# Editing a minibinder against a Trichuris phosphohistidine phosphatase

The target is the 14 kDa phosphohistidine phosphatase from Trichuris.

Target sequence: MNKCSLLFSETAMDSVPNVVIDEGTFKYVIVEITDGKSKKSIVRGFRACEYHDDILEEIKPDLLEKKLSFKCTGGGRIYHDSLQKKIEVYGYSQAYGKADHELAVKKLSECFPGYSVSVRQGDHY

Starting binder sequence: DKESKKELEKRKKILEKMKKILEKLLKQASNVPPFAEDNIDDMDENNLMSAIKKFIKKAESMLSSGKKVSKKNVKRILRIIENQLKIVEKRLSQ

A model of the two together, with the target as the first chain:
């Protein structure tokens, strides 16, 4: 009699949300995470984080527990107004470089349907 | 217009000197909450070097007056200098 094992499991990668952000204005990072087989980019930004490096320190314990490797690919700022359903991304990180803001817009739009999500133009740092 | 090799080497030397000073400060720093400082994390490049110099002067003044300097403040600035050195070294190799 042949043994047939069917394993249906949520991977550690699947359990990490694509986007976790606060309300208001805050610094954000794009982080590429990998389990050795696949990779994805995630967006993280928190009001309590004064520096982009603080964001990495906040998310590191969960990623390490899940045995995921990670690399910050850049940073910036997010303006998030849930009353106006508006998100803007802009700026850069002196520690990690400028984020791919268009990638951030794509991911934010998928997570916030009906929002106006854009890269802020002009002289805003 | 690309920064010249001479200008890049000068910037590298300044950054290496600052890194050395900050590594010394880190050894003298304490595990205390960060103190208030000008946030340079997304400051324009034109102002970055002077802002780092201002931070170093403040940290040295705090230590000389018997105040504690947070390791978190120093590590944040070191991360910025390390990235700036990577940028300069990449440009020098081109």
């Amino acid at each position: 009699m042949n043994k047939c094992s069917l394993l249906f499991s949520e991977t550690a990668m699947d359990s990490v949300p694509n986007v976790v952000i606060d309300e208001g204005t805050f610094k954000y990072v794009i982080v590429e995470i990998t389990d050795g087989k696949s990779k994805k980019s995630i967006v993280r930004g928190f009001r309590a984080c004064e520096y982009h490096d603080d964001i990495l320190e906040e998310i590191k314990p969960d990623l390490l527990e899940k045995k995921l490797s990670f690399k910050c690919t850049g940073g910036g700022r997010i303006y998030h107004d849930s009353l106006q359903k508006k998100i803007e991304v802009y700026g850069y990180s002196q520690a990690y470089g400028k984020a791919d803001h268009e990638l951030a817009v794509k991911k934010l739009s998928e997570c916030f349907p009906g929002y106006s999500v854009s890269v802020r133009q002009g002289d805003h740092y | 217009d690309k920064e010249s090799k001479k200008e890049l080497e000068k910037r590298k030397k300044i950054l290496e000197k600052m890194k050395k000073i900050l590594e010394k400060l880190l050894k003298q720093a304490s595990n205390v909450p960060p103190f208030a400082e000008d946030n340079i994390d997304d400051m324009d490049e034109n102002n970055l070097m002077s802002a780092i110099k201002k931070f170093i002067k403040k940290a040295e003044s705090m230590l000389s007056s018997g105040k504690k300097v947070s390791k978190k403040n120093v590590k944040r600035i070191l991360r910025i200098i390390e990235n700036q050195l990577k940028i300069v070294e990449k440009r020098l190799s081109q």

Every structure and binding effect described here is a computational prediction, with no measurement behind it.

## The binder's loop and its neighbours

What does D41Q do in the binder's loop? It is predicted to be severely damaging, and the design has no reliable docked structure. In the parent sequence, D41 forms a salt bridge with target K27, lies against Y51 and hydrogen bonds to both the side chain and backbone of H52. Its own backbone pairs with that of target Q94. Glutamine is neutral and one carbon longer, so it probably matches neither the charge nor the spacing of this site.

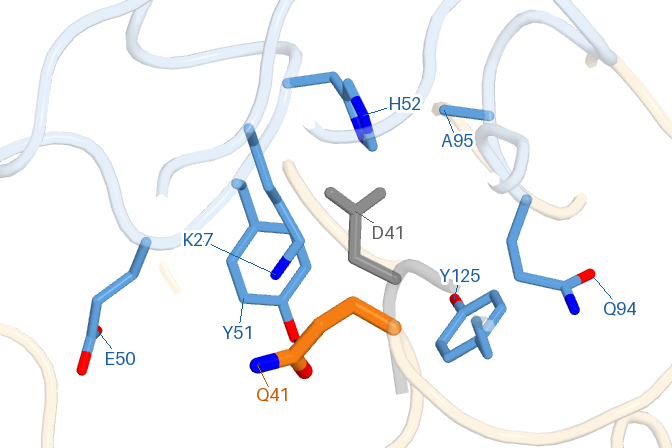
D41Q near target K27, Y51, H52 and Q94, with the old side chain in gray, the new one in orange and target residues in blue. Dashes in these pictures mark polar contacts in a single prediction; the text counts only contacts that most of the models share.

How does D41G fare alongside E45K and R76V? The design ranks far worse, with no dependable placement on the target. Glycine removes the D41 side chain, while valine in helix 3 gives up R76's salt bridges to target E50 and D54. Binder E45 only grazes target Q94, making it the least likely culprit, though the effects cannot be separated.

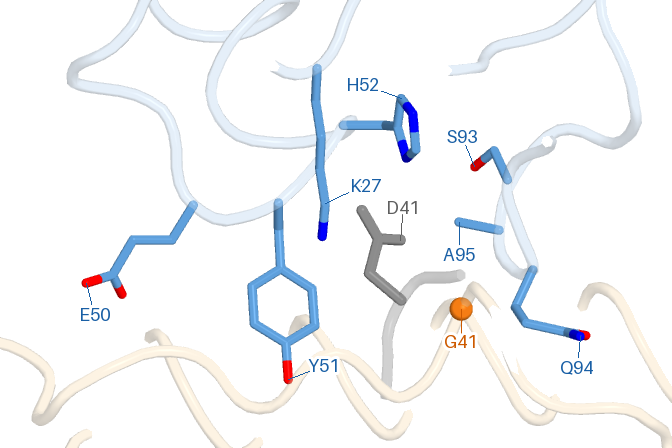
D41G laid onto the parent's pose, near target K27, Y51, H52 and Q94.

What about N39I, K72L and N83P together? They are predicted to destabilize the complex greatly, leaving its arrangement uncertain. Binder N39 hydrogen bonds to target K27 and the E50 backbone, K72 pairs with target D54, and N83 hydrogen bonds to the target's Q94 backbone. None of the new side chains can make those bonds, and proline may also distort helix 3.

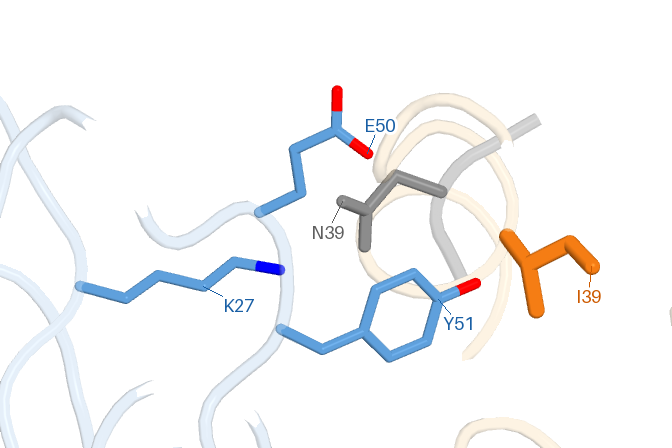
N39I laid onto the parent's pose, near target K27, E50 and Y51.

Does the loop accept D42E? The modelled interface improves greatly, and this design becomes the parent sequence. Binder D42 forms salt bridges with target K27 and R77. E42 keeps the R77 bridge and a backbone hydrogen bond to Y92, now packs against K27 and H52, and hydrogen bonds to Y125. Nearby, binder E37 settles against target Y51 as N39 loses touch with Y51 and E50. The extra carbon seems to let the acid fit this basic patch better, even without the K27 bridge.

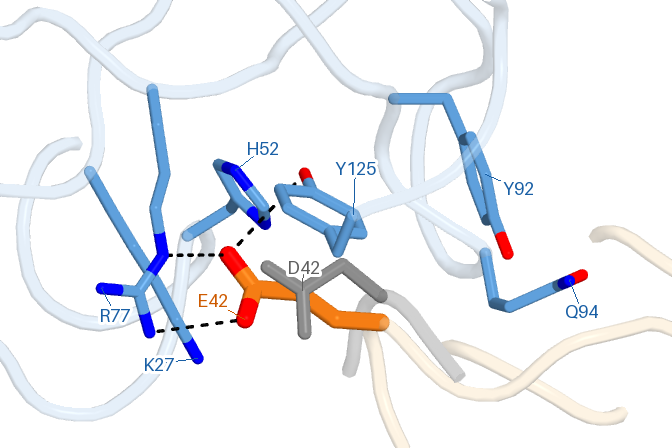
D42E among target K27, H52, R77, Y92 and Y125.

What follows from combining N39D, I40L and E45N? The design ranks better, and all three edits are carried forward. Binder D39 turns a hydrogen bond with target K27 into a salt bridge. L40 keeps the same backbone bond to target Y51, and N45, in helix 2, gains a hydrogen bond to target Q94. These gains plausibly outweigh the packing lost between binder E42 and target Y125, and between binder R79 and target Y96. This comparison alone cannot apportion the credit.

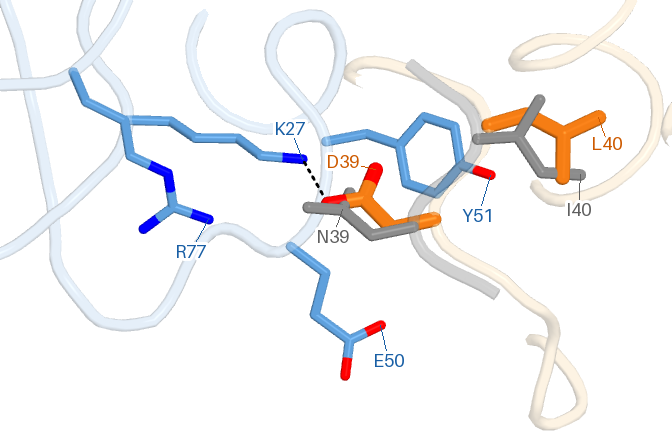
N39D and I40L near target K27, E50, Y51 and R77.

## Helix 3 and the loop beside it

Can helix 3 take R76K, R79S and N83M? This design scores far below the parent sequence and has no convincing bound arrangement. Lysine retains the charge at 76, but may not span target E50 and D54 as arginine's broad tip does. Serine gives up R79's salt bridge to target D53, and methionine cannot replace N83's hydrogen bond to the target's Q94 backbone. Any of these could contribute.

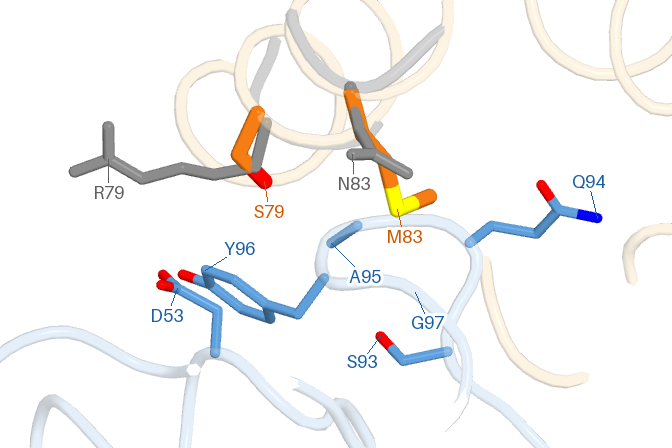
N83M and R79S laid onto the parent's pose, near target D53, Q94, A95 and Y96.

What happens when D41Q comes with L48E and R76V? The edits are predicted to be highly damaging, and the docking becomes unreliable. Binder D41 by now also hydrogen bonds to target S93 and the A95 backbone. Since D41Q alone is so costly in the starting design, it may be explanation enough. The design also puts a charge where L48 rests on target Q94 and removes R76's salt bridges.

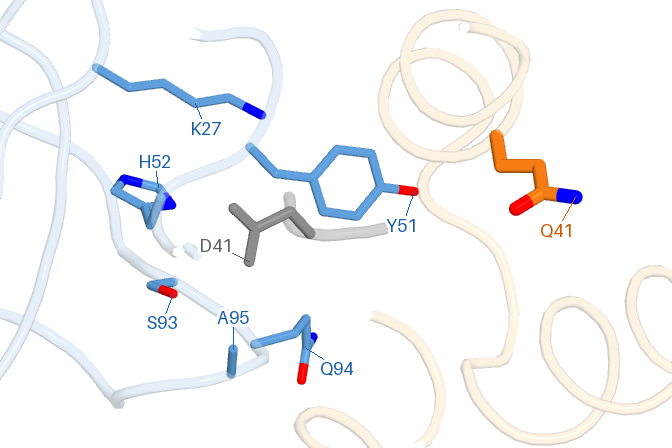
D41Q laid onto the parent's pose, near target K27, H52, S93, Q94 and A95.

How do E42Y, D44N and R76Y affect the design? The modelled interface deteriorates sharply, with no trustworthy binding geometry. Bulky, neutral tyrosines replace both the acid facing target R77 and the base facing target E50 and D54. Binder D44 only brushes target Y92 and Q94, so the lost charge pairs are the likelier cause.

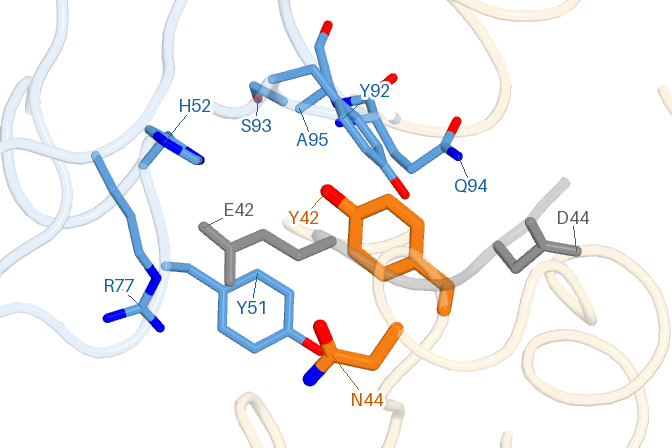
E42Y and D44N laid onto the parent's pose, near target H52, R77, Y92 and Q94.

Where do D38E, A59V and R79I lead? Together they are predicted to stabilize the complex, and this design becomes the parent sequence. I79 gives up the salt bridge to target D53 but packs against D53, A95 and Y96, a surface whose methyl group and aromatic ring could suit a nonpolar side chain. Binder E38 keeps its backbone bond to target Y51, and position 59 in helix 2 makes no lasting contact before or after. The new packing is the most visible explanation, although R79I is never tested alone.

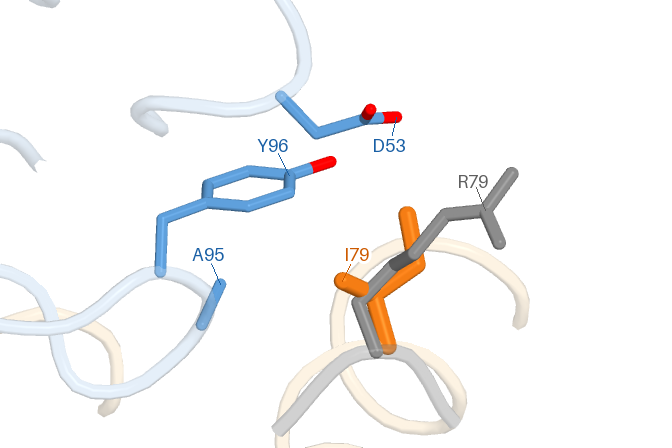
R79I beside target D53, A95 and Y96.

## The loop's edge and positions away from the target

Do D1N, K6A and S50G make a difference? They are predicted to be tolerated, with about the same ranking, and the parent sequence stays. These positions lie at the binder's N terminus, in helix 1 and in helix 2. None holds a steady contact with the target in either design, which fits the neutral result.

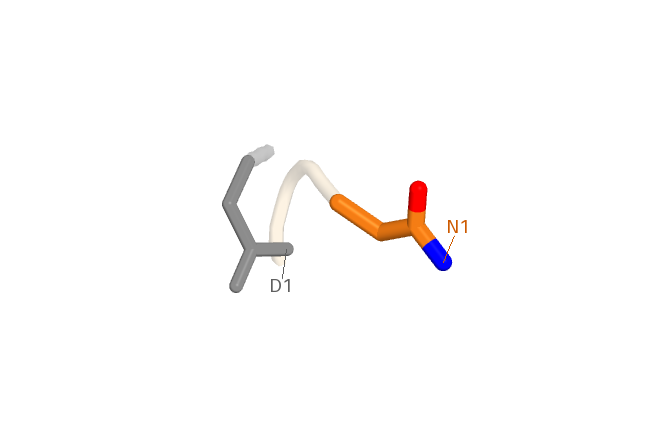
D1N, with no target residue close enough to draw.

What if D39N restores the loop's original asparagine? The design ranks worse, so D39 stays. N39 hydrogen bonds to target K27 and the E50 backbone and packs on Y51, but the salt bridge is gone. Binder E37 and E38 also lose their contacts with target Y51, and D41 loses its bond to target S93. This single edit supports a preference for aspartate, probably through both its pairing with K27 and the way it seats the surrounding loop.

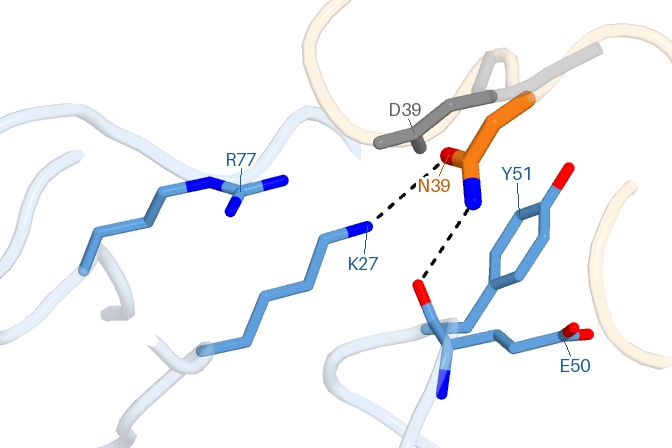
D39N near target K27, E50, Y51 and R77.

How does E38F compare, one position earlier in the loop? It scores below the parent sequence and is not kept. Both residues hydrogen bond to target Y51 through their backbone, so the contacts do not explain the drop. An exposed aromatic ring or the missing charge might unsettle the loop, but that is conjecture.

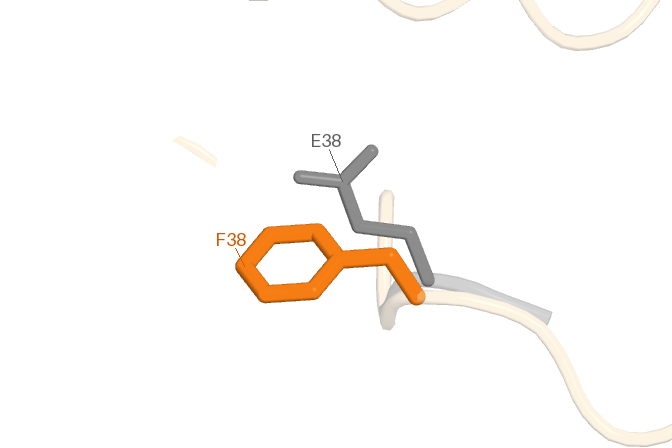
E38F, with no target residue close enough to draw.

Does M49L in helix 2 change anything? The ranking hardly moves, and the parent sequence stands. One hydrophobic side chain replaces another of similar size, and neither is in regular contact with the target.

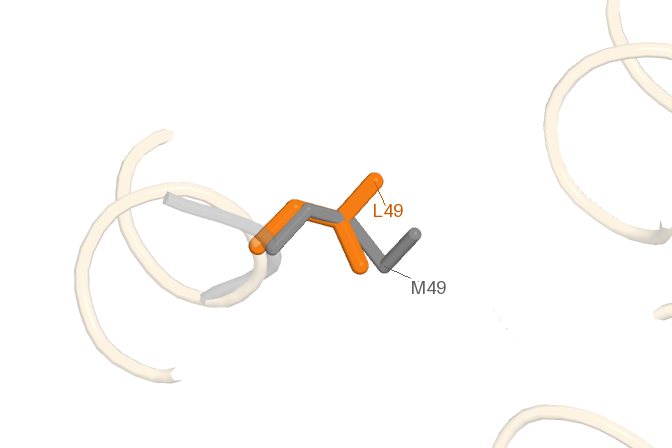
M49L, with no target residue close enough to draw.

What comes of R91E, near the end of helix 3? It is predicted to be tolerated but brings no clear gain, so it is left out. Neither residue engages the target steadily, which probably explains why even reversing the charge matters so little.

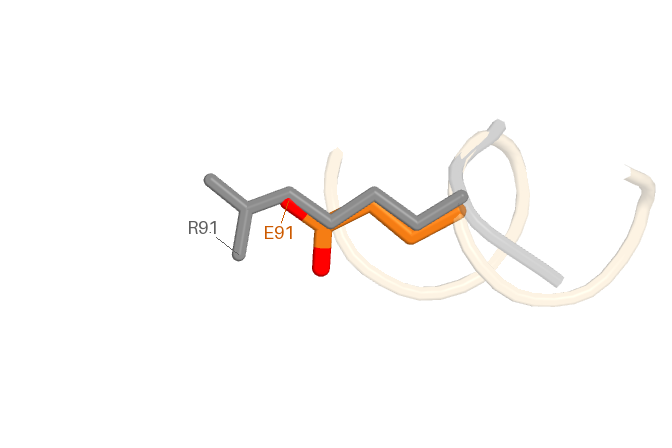
R91E, with no target residue close enough to draw.

And A51G, in the binder's helix 2? The design ranks about level with the parent sequence, which is retained. Glycine generally makes helices less stable, but this position has no lasting target contact, and no cost is apparent.

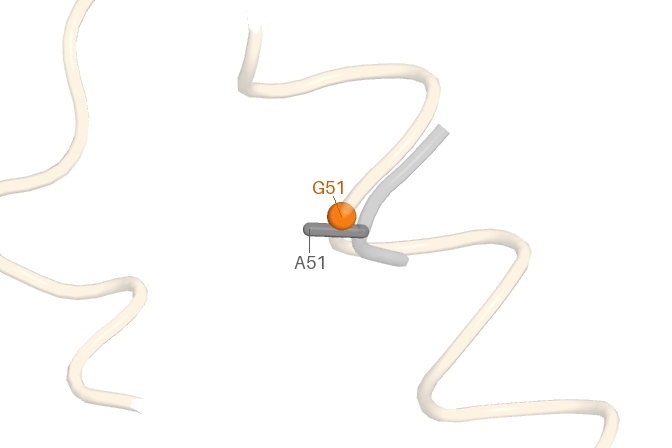
A51G, with no target residue close enough to draw.

## The charged contacts of the loop and helix 3

What is the effect of D39Q, E42K and R76L? They are predicted to destabilize the complex severely, and no credible docked structure emerges. Glutamine removes the charge facing target K27, lysine brings a positive charge toward target K27 and R77, and leucine cannot pair with target E50 or D54. Lost attraction and added repulsion probably combine, and the parent sequence is unchanged.

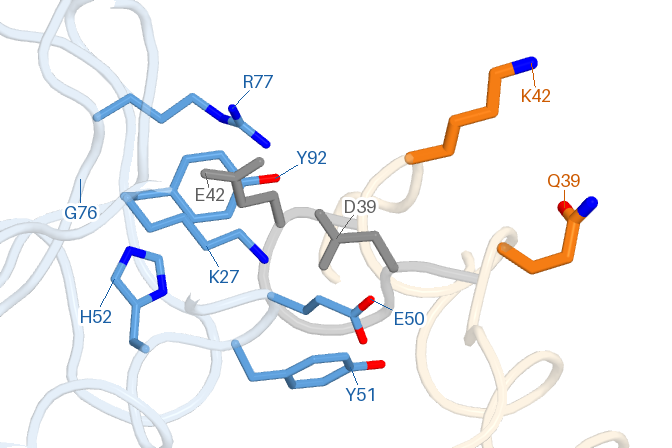
E42K and D39Q laid onto the parent's pose, near target K27, H52, R77 and Y92.

## What this target wants from a binder

The best design carries D38E, N39D, I40L, D42E, E45N, A59V and R79I. It ranks far better than the start, and its interface is predicted with confidence.

Final binder sequence: DKESKKELEKRKKILEKMKKILEKLLKQASNVPPFAEEDLDEMDNNNLMSAIKKFIKKVESMLSSGKKVSKKNVKRILIIIENQLKIVEKRLSQ

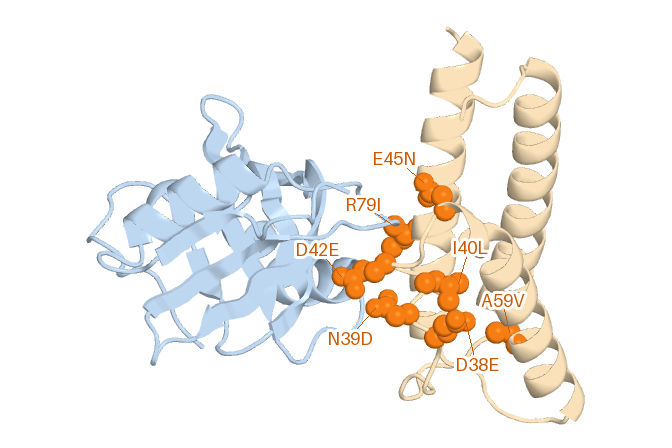
The final complex, with the target in pale blue, the binder in pale orange and side chains that differ from the start as orange spheres.

Above all, the predictions favor an acidic binder loop against target K27, H52 and R77. Single edits support aspartate over glutamine at 41, glutamate over aspartate at 42, and aspartate over asparagine at 39, so length appears to matter as well as charge. The loop's backbone adds hydrogen bonds to target Y51, Y92 and Q94.

On helix 3, the models favor positive side chains facing target E50, D54 and E57, supplied by K72, K75 and R76. Every design that replaces R76 ranks far worse, though always with other edits present. Nonpolar I79 and I80 cover the surface around target A95, while binder N45, N83 and Q84 offer hydrogen bonds to target Q94. These assignments rest on contacts and combined edits, so they are less certain.

The predictions argue against neutralizing or reversing the loop's key acids, placing phenylalanine at 38, or stripping several polar contacts from helix 3 at once. The edits tried at binder positions 1, 6, 49, 50, 51 and 91, away from the target, make little predicted difference.